Client: My target is a pseudouridine synthase from Haemophilus. The site mixes greasy side chains with charges and polar backbone. How does a minibinder cover the grease without stranding the polar groups?

Target: MALSNQKPKKKQGLIIGDMKKAREGAWKLCQTKENPAITRFESVSCEPNLRLFILKPQTGKTHQLRVAMKSLGSPILGDGLYGKNTEKIDRTYLHATQLEFDYLNNFISVTCLPSQGQFWIKPTVFEQIQVYLTKPFFIKIEISV

Starting binder: QESEEDKEDKQEFLEAFRALAKVREDSGPNSKEDRQARRDFFKALKRFAKKNPEVRKIFFIFKFFFNNDVDFSLDQLKALLAIFERQ

Predicted starting complex, target first:
Amino acid sequence: MALSNQKPKKKQGLIIGDMKKAREGAWKLCQTKENPAITRFESVSCEPNLRLFILKPQTGKTHQLRVAMKSLGSPILGDGLYGKNTEKIDRTYLHATQLEFDYLNNFISVTCLPSQGQFWIKPTVFEQIQVYLTKPFFIKIEISV
Amino acid sequence: QESEEDKEDKQEFLEAFRALAKVREDSGPNSKEDRQARRDFFKALKRFAKKNPEVRKIFFIFKFFFNNDVDFSLDQLKALLAIFERQ
């Protein structure tokens, strides 16, 4: 899950494109699709200028989620590399809410809500997180090797 | 069949994972100490994964999360550590 204080170009869908290195450790999303980063997403407004994003990456590229959010015009709140005016923000607002994988013939499922950060603890954000937790099935990160 | 080397690699991984959880609790995420503990964790995990395909999947999952600066809560790290210690 991520938070942003900027309105996205679209509220849900697919973000797809090749990624290339840019200046100072940053990455950028390209229009070419030779070996693309693929991120599916949904979002909801929690309050004016605060929106919750559910990110469902289908690939595992460096900065993929951070760049995907920037490409929507909605950089992750508190992201020092891709965001703006981050000096007043207490943390980066990108959290792994659900992690599911197989290990030694056991299916491991760990769900943990964000509990720290001035924007995570807001009642308007918590309420929308609860709405998403009642929806059928979050898509897990799955990296094939 | 688990070799003596595999048991040692697993033990080193668990120790590095415990160290990461402790540093996260003491110093928070992305501190200087957290970045060092994360490097030690990946070194131990990579060694453990070298001969264990199931562990390689776990290596790539954790690498993806840290490469995206994805936050794991302290409770989540402790829950994962407890699961790995039972295996």
């Amino acid at each position: 899950m991520a938070l942003s204080n900027q309105k996205p170009k679209k509220k849900q869908g697919l973000i797809i494109g090749d990624m290339k290195k840019a200046r100072e450790g940053a990455w950028k999303l390209c229009q070419t699709k030779e070996n693309p980063a693929i991120t599916r997403f949904e979002s909801v407004s929690c309050e004016p200028n605060l929106r919750l994003f559910i990110l469902k990456p289908q690939t595992g590229k460096t900065h993929q989620l951070r760049v995907a959010m920037k490409s929507l015009g909605s950089p992750i709140l508190g992201d020092g590399l891709y965001g703006k005016n981050t000096e007043k923000i207490d943390r980066t607002y990108l959290h792994a809410t659900q992690l599911e994988f197989d290990y030694l013939n056991n299916f491991i499922s760990v769900t943990c809500l964000p509990s720290q950060g001035q924007f995570w603890i807001k009642p308007t954000v918590f309420e929308q997180i609860q709405v998403y937790l009642t929806k059928p099935f979050f898509i897990k990160i799955e990296i094939s090797v | 069949q688990e070799s003596e080397e595999d048991k040692e690699d697993k033990q080193e991984f668990l120790e590095a994972f415990r160290a990461l959880a402790k540093v996260r609790e003491d110093s928070g995420p992305n501190s200087k100490e957290d970045r060092q503990a994360r490097r030690d964790f990946f070194k131990a995990l990579k060694r453990f994964a070298k001969k264990n395909p199931e562990v390689r999947k776990i290596f790539f999952i954790f690498k993806f999360f840290f490469n995206n600066d994805v936050d794991f809560s302290l409770d989540q790290l402790k829950a994962l550590l407890a699961i790995f210690e039972r295996q």

Consultant: We can compare each mutant with the incumbent, the best design so far. Nothing is measured in a lab: structures and outcomes alike are computed.

Client: Characterise the outcome of I to A at position 58 with F to L at position 65, both in the binder's third helix.

Consultant: The starting design has no reliable pose, so their old contacts are unknown. Predicted binding improves, making this the incumbent. A58 rests on target F101 and L65 on target L99. Smaller side chains may let the helix settle against that strand, though neither earns separate credit.

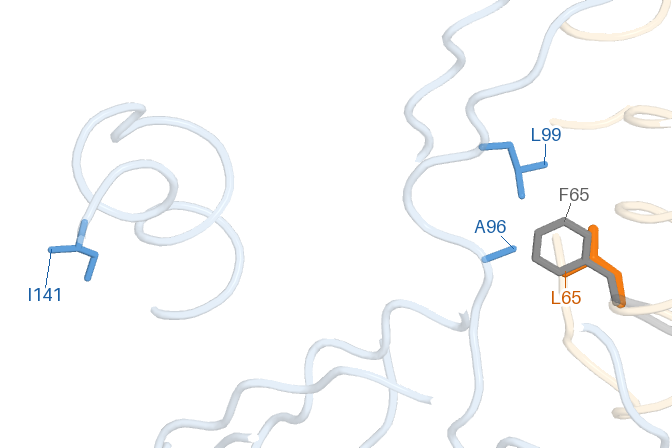
F to L at position 65 near target A96, L99 and I141, with the old side chain gray, the new orange and the target blue. In every panel, a dashed line is a polar contact in that particular model; only those that persist from model to model count as bonds in the text.

Client: Is the binder improved by F to Y at position 59 with D to K at position 69? F59 has no steady target contact, while D69, in a loop, forms a salt bridge with target R66.

Consultant: It appears so, and both carry forward. Y59 still finds no steady partner. K69 lies against target R66 and T92 despite the like charge, and binder N68 gains a hydrogen bond to R66's backbone. Other contacts disappear, so the gain has no clear explanation.

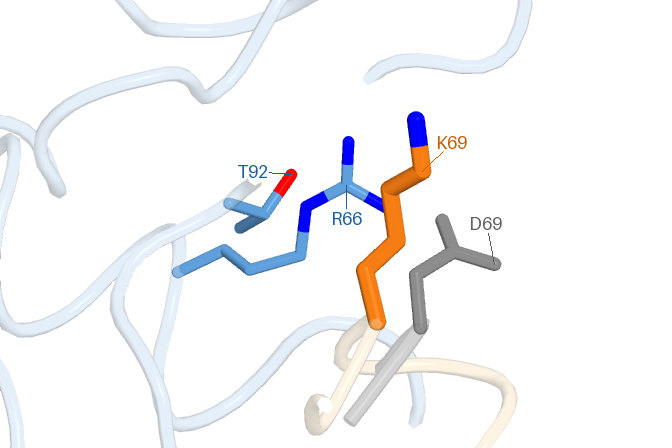
D to K at position 69, with target R66 and T92.

Client: Does L to Y at position 65 with N to T at position 67 make it less effective? L65 touches target L99 and I141, and N67 makes a backbone hydrogen bond to target R66.

Consultant: Yes, less effective in the prediction, so the incumbent stays. Y65 meets target A96 and L99, T67 only grazes the target, and binder N68 loses its bond to R66. Either aromatic bulk or the lost hydrogen bonds could be responsible.

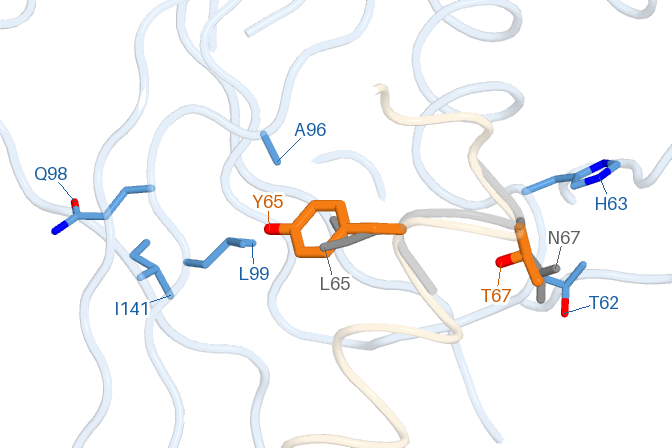
L to Y at position 65 and N to T at position 67, with target T62, H63, A96 and L99.

Client: Tell me if three substitutions together compromise binding: V to T at position 55, F to Y at position 64 and V to I at position 70. On the target, V55 touches Y103 and L104, F64 a patch including P57, G60 and L65, and V70 residues L94 to A96.

Consultant: Yes, predicted binding is severely compromised, with no reliable pose left. Two hydroxyls and an extra carbon may not suit snug nonpolar contacts, but I can't single one out.

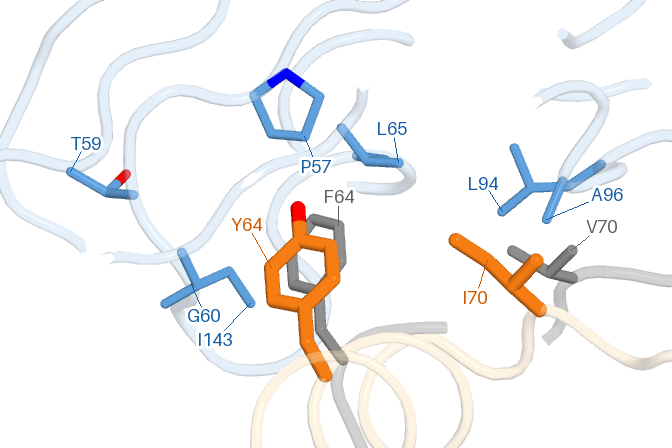
F to Y at position 64 and V to I at position 70, with target P57, G60, L65, L94 and A96.

Client: Would F to Q at position 64 with K to Q at position 69 leave binding unaffected? F64 covers that same patch, and K69 leans on target R66 and T92.

Consultant: No, binding is expected to drop. Q64 keeps target P57 and G60 and hydrogen-bonds to T59's backbone, while Q69 hardly reaches R66. Lost packing at either position may outweigh the new bond and the relief of repulsion.

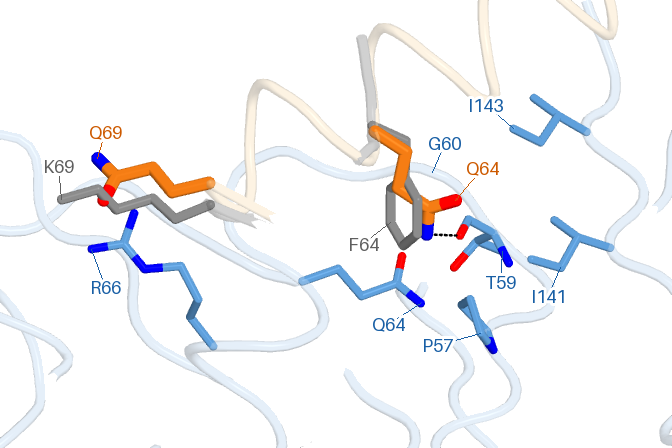
F to Q at position 64 and K to Q at position 69, with target P57, T59, G60 and R66.

Client: Quick check on F to N at position 48, where the second helix meets target Y103 and L104: gain, loss, or wash?

Consultant: A large predicted loss, leaving no trustworthy pose. A small amide probably cannot replace the ring's fit against those two side chains.

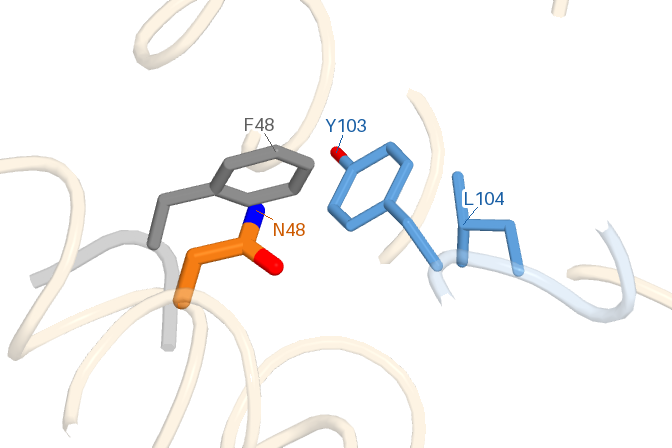
F to N at position 48, with target Y103 and L104.

Client: What comes of E to D at position 54 with V to A at position 70? E54 touches target L104 and shares a backbone hydrogen bond with it, and V70 lies across target L94 to A96.

Consultant: Impaired binding is predicted. D54 keeps both interactions, but A70 reaches only L94. That makes the shortened valine the likelier cause, though it isn't isolated.

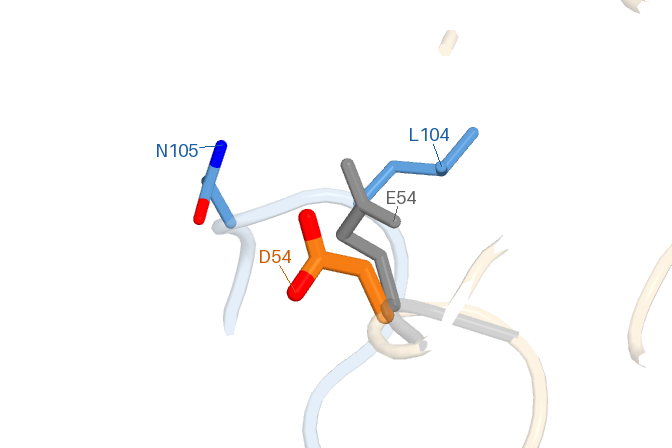
E to D at position 54, with target L104 and N105.

Client: Is the binder improved by I to K at position 61? I61 sits against target F101 and I143.

Consultant: It appears so, and this becomes the incumbent. K61 lies along target L99 and F101 and hydrogen-bonds to E100's backbone. Lysine plausibly suits this strand because its carbon chain covers grease while its amine can reach a carbonyl.

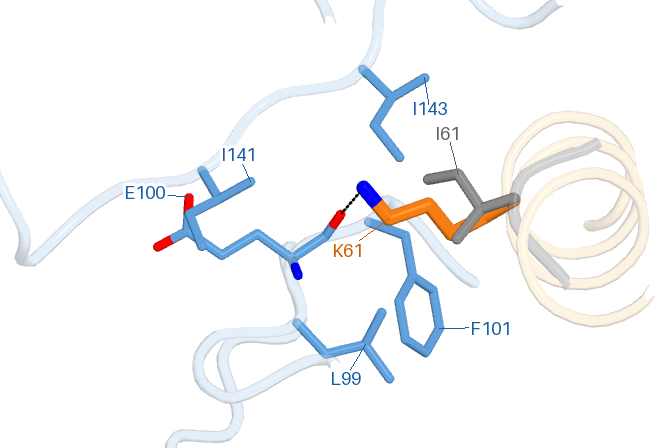
I to K at position 61, with target L99, E100 and F101.

Client: Do E to P at position 4, D to Q at position 6 and E to A at position 54 together weaken it? The first two, in the first helix, have no steady target contact, and E54 still holds target L104.

Consultant: No, predicted binding strengthens, and all three carry forward. P4 and Q6 stay off the interface. A54 keeps the packing and the backbone bond, which needs no particular side chain. Shedding three acids might help, but the contacts don't settle it, although binder F48 regains a touch on L104.

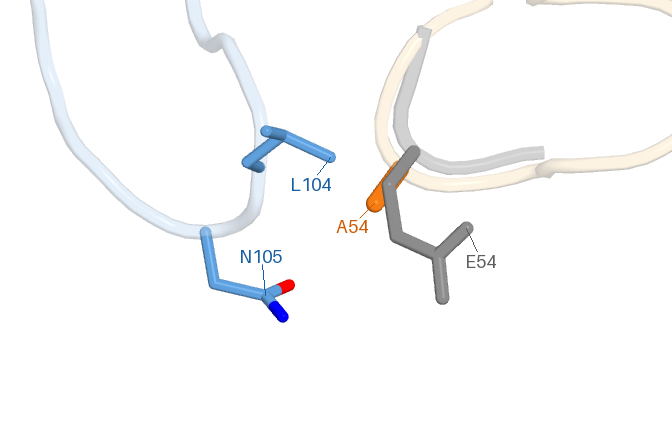
E to A at position 54, with target L104 and N105.

Client: Tell me if F to W at position 48, K to D at position 57 and Q to M at position 76 compromise binding. F48 touches target Y103 and L104, K57 forms a salt bridge with target D102, and Q76 touches target C112 and hydrogen-bonds to A96's backbone.

Consultant: Yes, heavily, by prediction. W48 loses L104, D57 puts like charge beside D102, and M76 trades its hydrogen bond for wider nonpolar contact. This mutant alone cannot apportion blame.

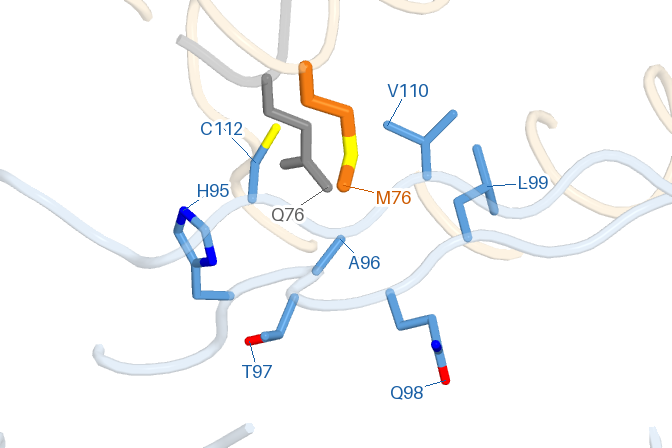
Q to M at position 76, with target A96, L99, V110 and C112.

Client: Would F to W at position 48 alone, at that contact with target Y103 and L104, leave binding unaffected?

Consultant: No, modelled binding falls sharply. W48 keeps only Y103, binder V55 loses both residues, and binder F13 loses Y103. The larger ring seems to disrupt the whole cluster, which could account for the previous mutant too.

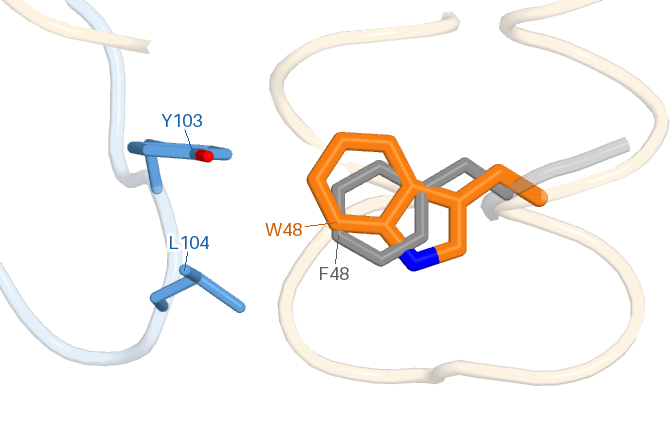
F to W at position 48, with target Y103 and L104.

Client: Gain, loss, or wash for F to P at position 48 with F to Y at position 62? F48 has those same partners, and F62 touches target F101.

Consultant: A large predicted loss, with no dependable pose. Proline removes the ring and can distort a helix. Given the other substitutions at 48, I suspect it, but Y62 may contribute.

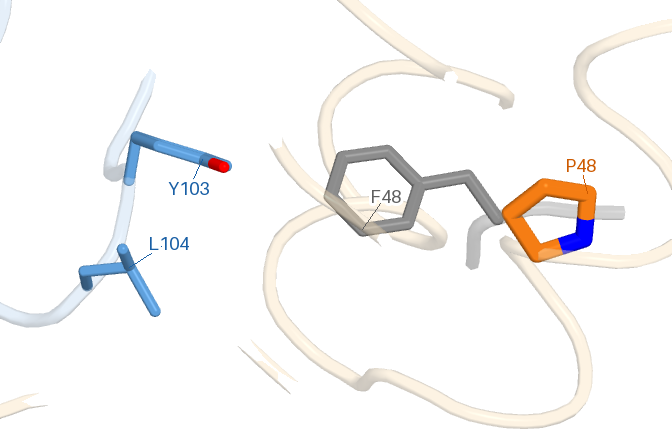
F to P at position 48, with target Y103 and L104.

Client: Characterise N to G at position 68. In the incumbent, N68 touches target H63 and L65 and hydrogen-bonds to the backbone of Q64 and L65.

Consultant: Predicted binding is impaired. G68 merely brushes the target. Glycine has no amide side chain to satisfy that backbone, and it may also loosen the helix end.

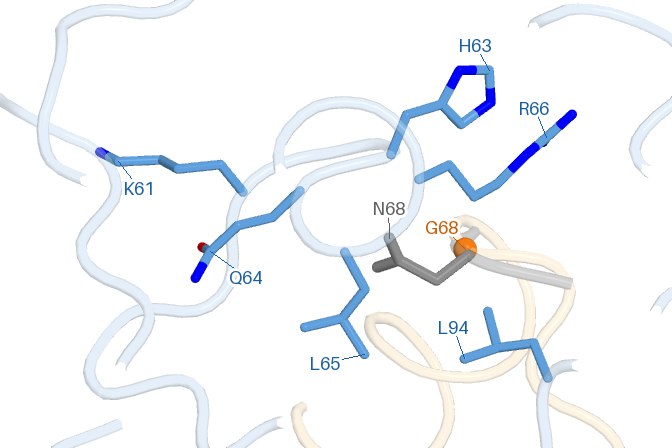
N to G at position 68, with target H63, Q64 and L65.

Client: Is the binder improved by P to L at position 29 with K to D at position 57? P29, in a loop, touches target R91, and K57 pairs with target D102.

Consultant: It appears not; little changes, and the incumbent stays. L29 still touches R91. D57 sits near D102's like charge but hydrogen-bonds to its backbone and touches target F101. The salt bridge looks dispensable, unless L29 masks a cost.

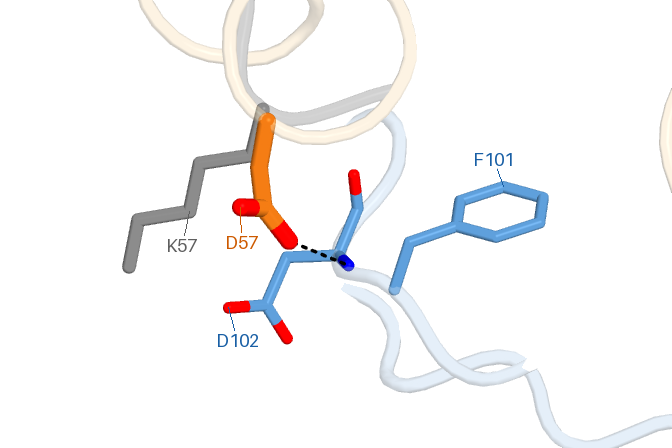
K to D at position 57, with target F101 and D102.

Client: Does Q to M at position 76 alone make it less effective? From the fourth helix, Q76 bonds to target A96's backbone and touches C112.

Consultant: No, about equally effective in the prediction, so it isn't kept. M76 meets target L99, V110 and C112, and the added packing may offset the lost hydrogen bond.

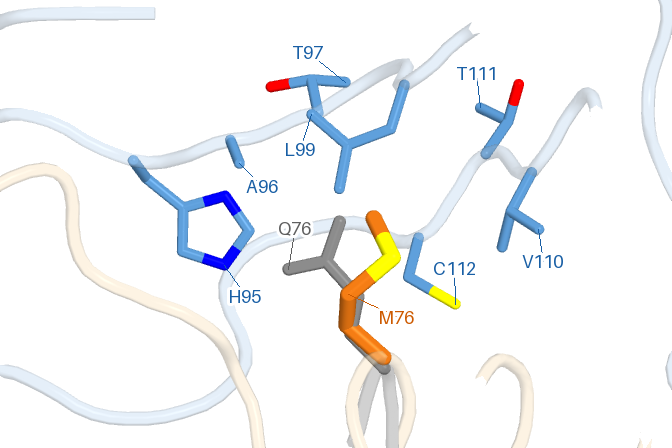
Q to M at position 76, with target A96, L99, V110 and C112.

Client: Tell me if L to I at position 14 compromises binding. L14, in the first helix, has no steady target contact.

Consultant: No, predicted binding is intact, though no better. I14 also stays off the interface, as might be expected for so conservative a swap.

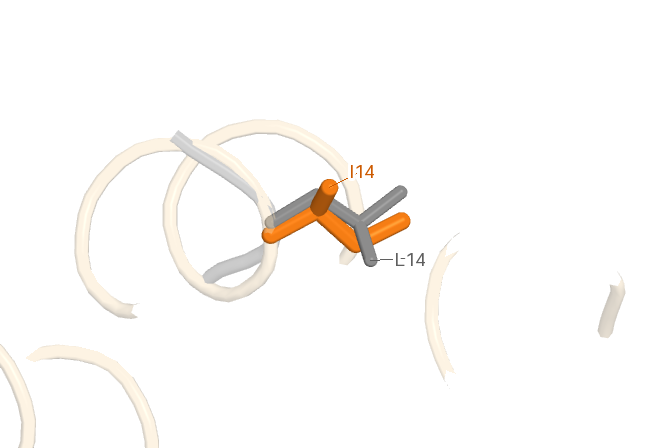
L to I at position 14, with no target residue close enough to draw.

Client: Which design is best overall, then?

Consultant: The incumbent, carrying P4, Q6, A54, A58, Y59, K61, L65 and K69. It is predicted to bind far better than the start, with a confident interface.

Final binder: QESPEQKEDKQEFLEAFRALAKVREDSGPNSKEDRQARRDFFKALKRFAKKNPAVRKAYFKFKFLFNNKVDFSLDQLKALLAIFERQ

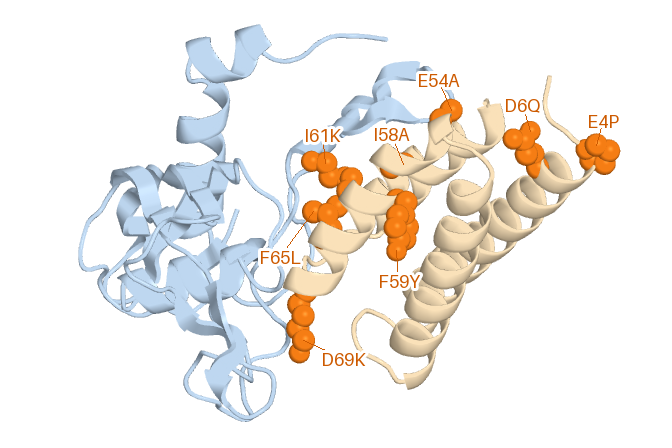
The final complex, with the target pale blue, the binder pale orange and side chains that differ from the start as orange spheres.

Client: What does this target want from a binder?

Consultant: The predictions favor nonpolar cover for target L99, F101, Y103 and L104, edged with hydrogen bonds to backbone. On the binder, single substitutions support phenylalanine at 48, asparagine at 68 and lysine at 61, although K61 retains only its F101 packing in the final model. Combined substitutions suggest small residues at 54 and 58, leucine at 65, phenylalanine at 64 and valine at 70. Binder V55, F62, L80 and F84 complete the cover, and D71 pairs with target R91.

Position 76 tolerates glutamine or methionine, and salt bridges at 57 and 69 appear optional. The predictions argue against shrinking or enlarging F48 or stripping N68's amide and, less certainly, against making the nonpolar contacts at 55, 62 and 64 more polar.